Student: The target is an excisionase-family DNA-binding protein from Pseudomonadota: MLQPNTDLLNTQQAAEYLGVTVSTLEVWRCTKRYNIPFIKVGRLVKYRKSALDAFLESRTVGADSTGQ

The starting binder is a nanobody, numbered sequentially along its chain: QVQLQESGGGTVQPGGSLKLSCSAAPELISRVKRFGWFRQAPGQEREFVAGILWKFGITYYADSVKGRFTISRDNAMNAVYLQMNSVKAEDTAVYYCAAYTYLGFPTYAEDWDYWGQGTQVTVSS

Backbone model:
Amino acid sequence: MLQPNTDLLNTQQAAEYLGVTVSTLEVWRCTKRYNIPFIKVGRLVKYRKSALDAFLESRTVGADSTGQ
Amino acid sequence: QVQLQESGGGTVQPGGSLKLSCSAAPELISRVKRFGWFRQAPGQEREFVAGILWKFGITYYADSVKGRFTISRDNAMNAVYLQMNSVKAEDTAVYYCAAYTYLGFPTYAEDWDYWGQGTQVTVSS
């Protein structure tokens, strides 16, 4: 990471962005309940907003319609 | 009592710029998680334009406006803004400010709790 921007979120910011509690997001990460990519810098965890957006998209019901 | 009030609408030429404002009542600010802008063209459903997390100022956008519109906030003024740049005819609509006070990621208009009265934006040559 060369420069922080709105695309890099700490765990608290990521939880707020997703609309879940910090405890929920930490449990998901620890248990690998969901595969949301994150970056470790020492003991710090960062999430790319694009990874959070992809996760939200993967949870969208009906997005996988088999229209041609 | 009025919780959200938009202003700043008007007529703008294609390629031009316009800034919308939304003022929020203090009692709403104490509860709000997110603000958003929606728009509605005649004969269409309200569609999401942009959202902002009130606490952290983190923003997100509909694909149709990414790179052209910027949502922002002013904590001191209890205000949210939409800077519209490089406007197109397709941006003509009534623009609504909305607020969301629950956990979750609300993208559909019916999920949002509070609404302003709307301000008209017209893009014409």

Where do they meet?

Tutor: Mainly around the target's helical Q12, Q13, E16 and Y17, the following loop at G19, and K49 and L56. The nanobody contributes R34 from CDR1, L53, F56, I58, T59 and Y60 from CDR2, and L103, G104 and F105 from CDR3. All structures and binding effects here are computed, not measured, and may be mistaken.

Student: What do the binder mutations L53F and F105W do?

Tutor: The predicted effect is strongly negative. Originally, L53 rests against target E16 and Y17, and F105 against Y17 and L56. The mutant has no reliable pose; larger rings may crowd the site, but either mutation could be responsible.

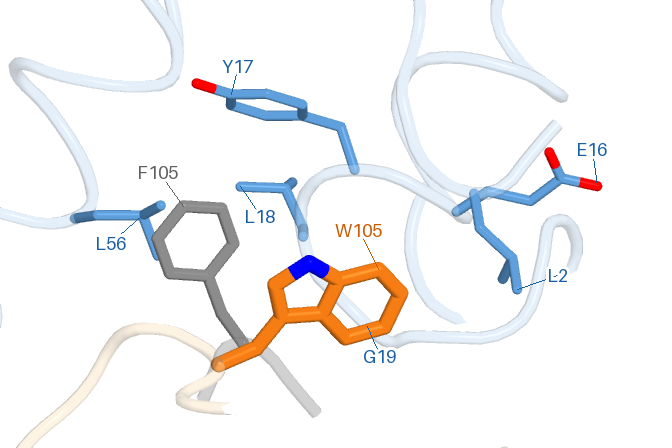
F105W near target Y17 and L56, with the old side chain gray, the new one orange and target residues blue. Only one of the repeated predictions is pictured each time, with dashes for its possible hydrogen bonds; the description keeps to bonds found in a majority of the models.

Student: And L53P with L103F?

Tutor: This is a far poorer predicted binder, with no dependable placement. Proline might distort CDR2, or phenylalanine might fit badly where L103 meets target G19.

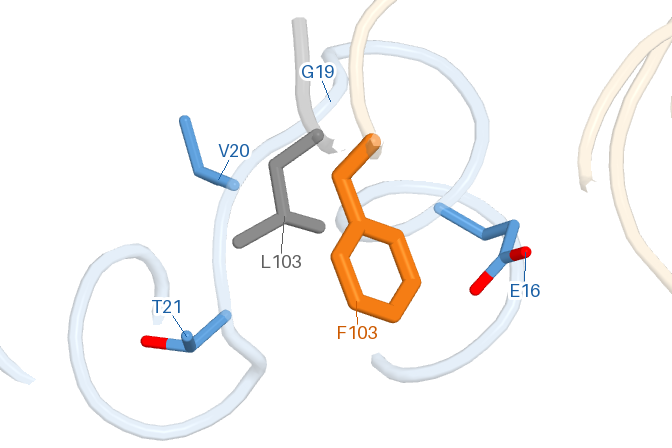
L103F, laid onto the earlier design's pose, near target G19 and V20.

Student: What about R34G and Y60V?

Tutor: The predicted effect is very negative, and the pose is uncertain. Glycine cannot replace R34's hydrogen bonding to the backbone of target E16 and Y17, and valine lacks the ring Y60 lays against Y17. Either loss could matter.

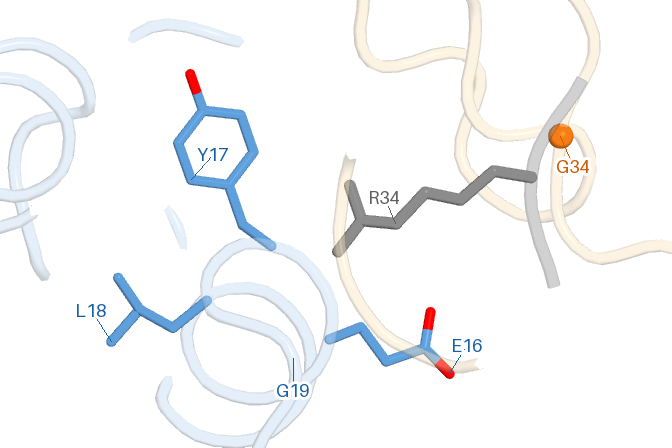
R34G near target E16 and Y17.

Student: How do F56Y and G104S fare?

Tutor: They make a poorer predicted binder. Y56 keeps the packing on target Q13 and E16 and hydrogen-bonds to Q12. But S104 only grazes target G19, losing glycine's backbone-to-backbone hydrogen bond, and the pose shifts. That loss is the likelier cause.

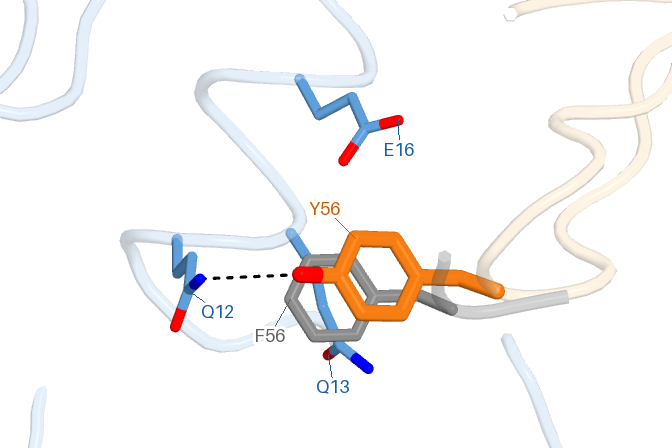
F56Y beside target Q12, Q13 and E16.

Student: Suppose F56Y comes with F105Y?

Tutor: The predicted effect is about neutral. Y56 again bonds to target Q12, and binder L103 gains contact with V20, while Y105 keeps L56 but leaves Y17. Gains and losses may cancel. The start remains the running best.

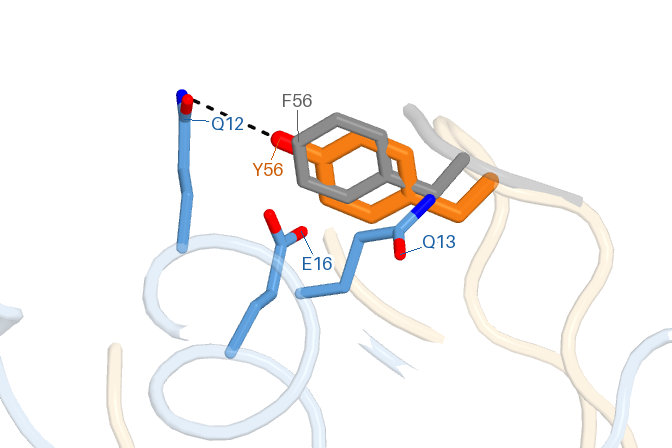
F56Y with target Q12, Q13 and E16.

Student: What happens with L53V and T107R?

Tutor: The predicted effect is positive, making this the running best. The smaller V53 still meets target E16 and Y17. In CDR3, T107 has no lasting contact, whereas the long R107 hydrogen-bonds to the target's L56 backbone and to T60, also packing against T60. The pose shifts, and binder I58 reaches target K49. Arginine's reach plausibly helps, though neither mutation is tested alone.

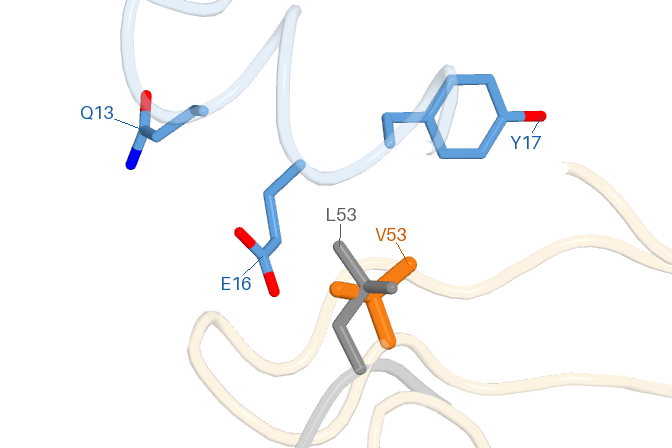
L53V near target Q13, E16 and Y17.

Student: And adding K33R, in CDR1?

Tutor: That gives a better predicted binder. K33 scarcely reaches target E16, but R33 forms a salt bridge with it, probably because its broad, positive tip pairs well with the carboxylate. Binder L103 gains target V20, while binder K55 loses E16. The running best now carries K33R, L53V and T107R.

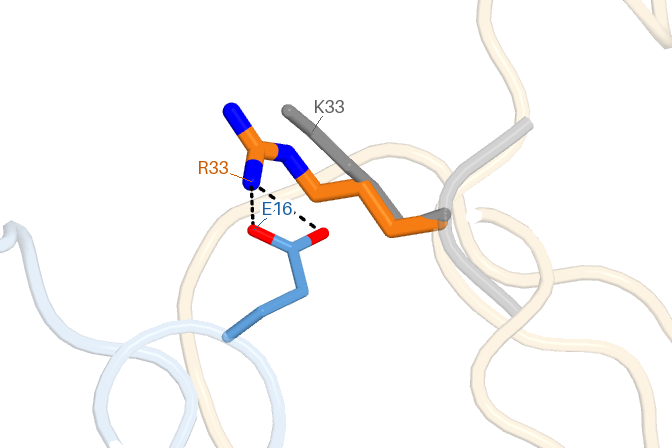
K33R beside target E16.

Student: What do G104D and F105W do to it?

Tutor: Their predicted effect is negative. W105 still lies against target Y17 and L56, but D104 loses the backbone bond to G19. The pose moves, and binder R107 lets go of L56 and T60. This points toward position 104, without clearing tryptophan.

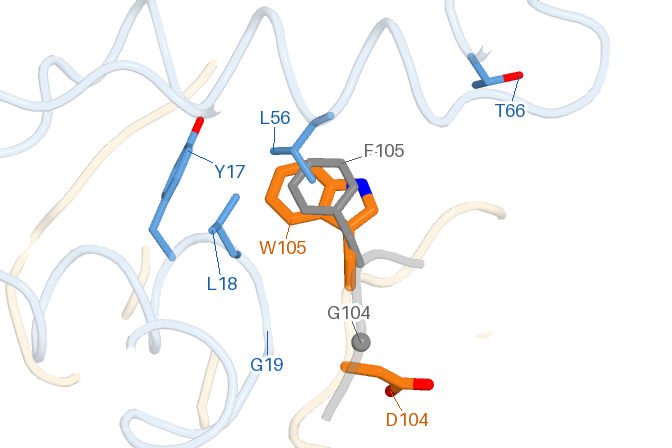
G104D and F105W near target Y17, G19 and L56.

Student: What about F56Y alone?

Tutor: Predicted binding is essentially unchanged, so F56 stays. Tyrosine covers target Q12, Q13 and E16 as phenylalanine does, here without a hydrogen bond. The hydroxyl seems to add little.

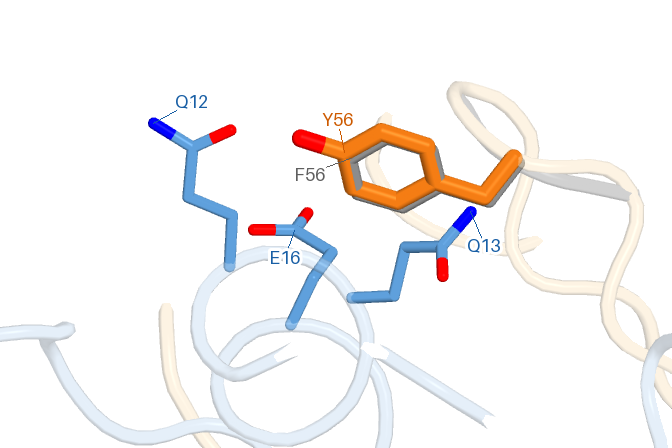
F56Y against target Q12, Q13 and E16.

Student: And F56R?

Tutor: It is a much poorer predicted binder, with no trustworthy pose. Although the acidic target E16 is close, this position apparently needs an aromatic face against the helix more than a positive charge.

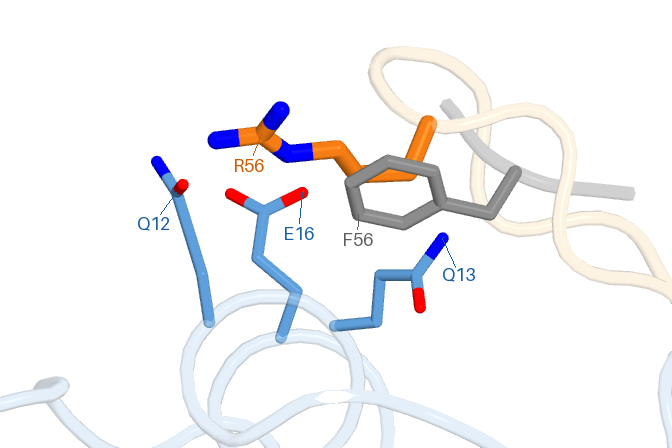
F56R near target Q12, Q13 and E16.

Student: How about T59Y with L103V?

Tutor: The predicted effect is strongly negative. Y59 keeps the backbone hydrogen bond to target K49 and adds contact with Q3. The shorter V103 loses V20 and hardly meets G19. As the pose shifts, binder I58 loses K49 and F105 loses Y17. Leucine's reach may matter, but the mutations cannot be separated.

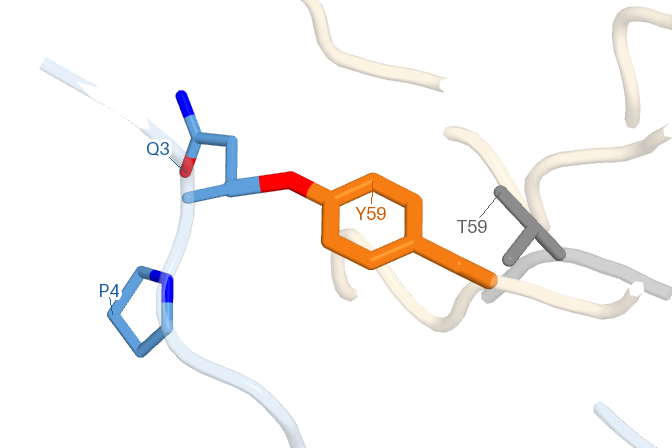
T59Y near target Q3 and P4.

Student: What does Y108S do in CDR3?

Tutor: Its predicted effect is roughly neutral. In the running best, Y108 hydrogen-bonds to the target's V61 backbone; serine holds no steady contact. The pose shifts, and binder I58, F105 and R107 lose packing on K49, Y17 and T60, respectively. The contacts don't explain why this costs so little.

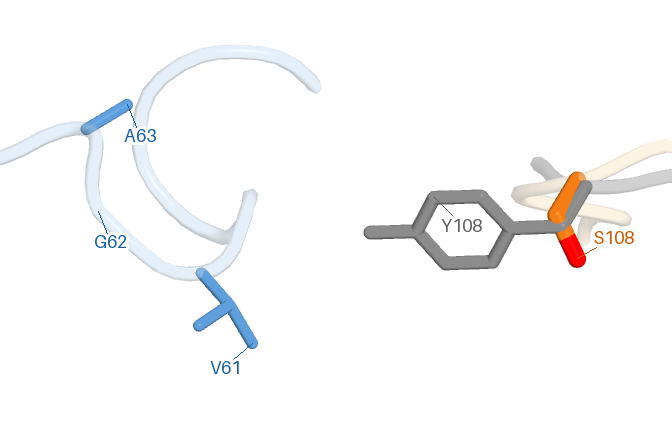
Y108S near target V61, G62 and A63.

Student: And Y108F?

Tutor: It is neither a better nor a poorer predicted binder. Without the hydroxyl, the bond to target V61 disappears, as does binder R107's packing on T60. Both appear dispensable.

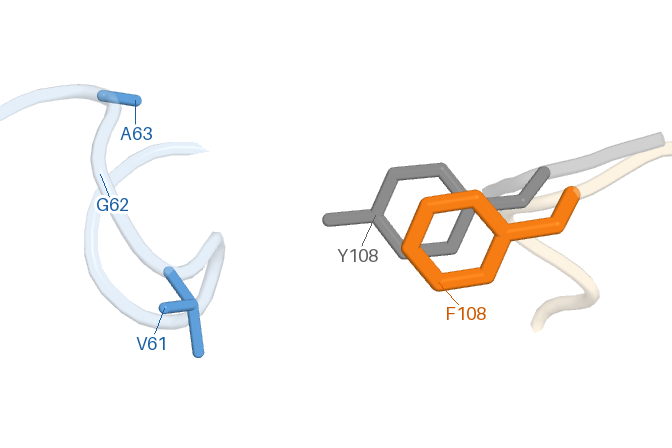
Y108F beside target V61, G62 and A63.

Student: What about G104T?

Tutor: The predicted effect is negative. Like serine and aspartate, threonine loses the backbone bond to target G19; binder F105 and R107 also lose packing on Y17 and T60. This single mutation suggests that glycine's smallness or flexibility lets the backbones meet.

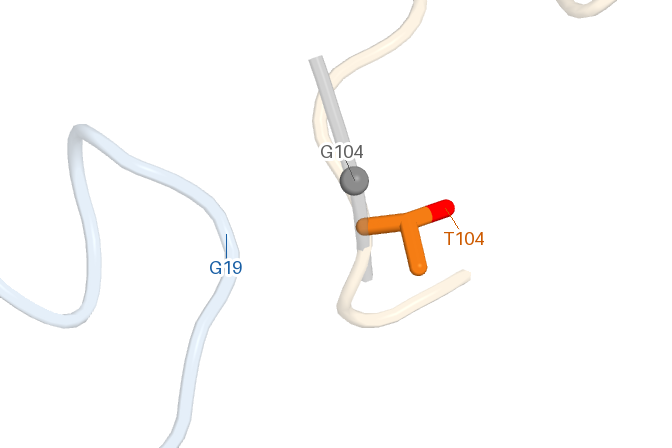
G104T beside target G19.

Student: And Y60K with G104H?

Tutor: The mutant is a far poorer predicted binder and cannot be placed reliably. It gives up both the ring against target Y17 and the glycine bonded to G19, so either change could contribute.

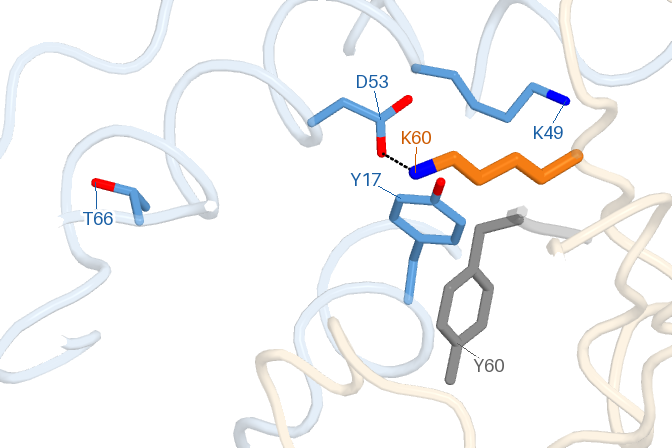
Y60K near target Y17 and K49.

Student: What does Y108T do?

Tutor: The predicted effect is about neutral. The bond to target V61 goes, the pose shifts, and binder F105 leaves Y17. Position 108 again looks tolerant, and the running best stands.

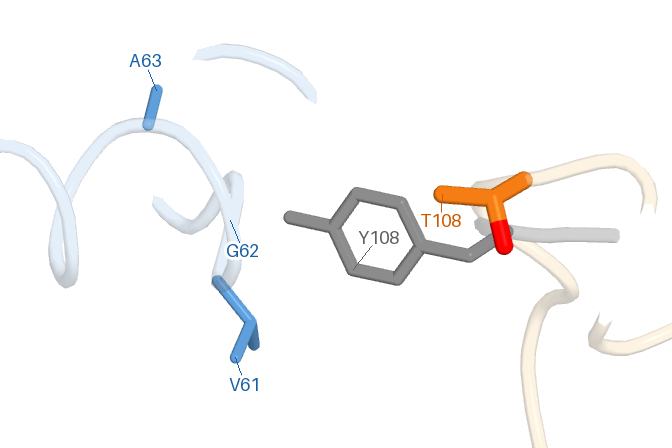
Y108T near target V61, G62 and A63.

Student: Which design is best overall?

Tutor: The one carrying K33R, L53V and T107R, a far better predicted binder than the start, with moderate confidence in its interface: QVQLQESGGGTVQPGGSLKLSCSAAPELISRVRRFGWFRQAPGQEREFVAGIVWKFGITYYADSVKGRFTISRDNAMNAVYLQMNSVKAEDTAVYYCAAYTYLGFPRYAEDWDYWGQGTQVTVSS

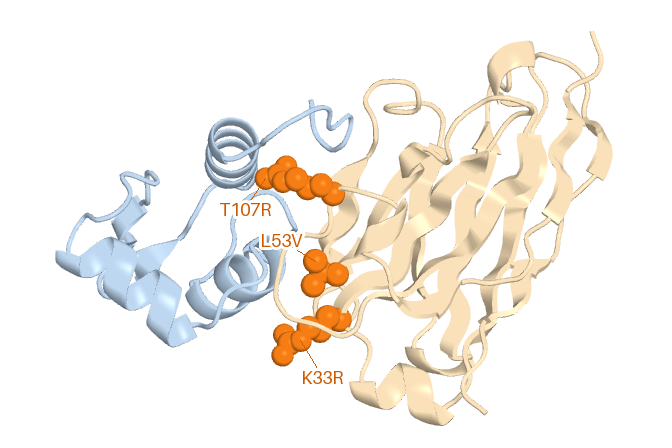
The whole final complex, with the target pale blue, the binder pale orange and side chains differing from the start as orange spheres.

Student: So what does this target want from a binder?

Tutor: The predictions favor arginine at binder position 33 to pair with target E16, phenylalanine or tyrosine at 56 against Q12, Q13 and E16, and glycine at 104 to bond with G19's backbone. They also favor V53 together with R107, which reaches target L56 and T60.

Around target Y17, the favored design keeps R34's backbone bonding and the hydrophobic I58, Y60 and F105, with T59 bonding to K49 and L103 against G19 and V20. Those preferences are less certain, since I58 is never varied and the others change only in pairs. Position 108 tolerates several side chains.

The predictions argue against arginine at 56, against replacing G104 and, more tentatively, against a large ring or proline at 53 or losing the ring at 60.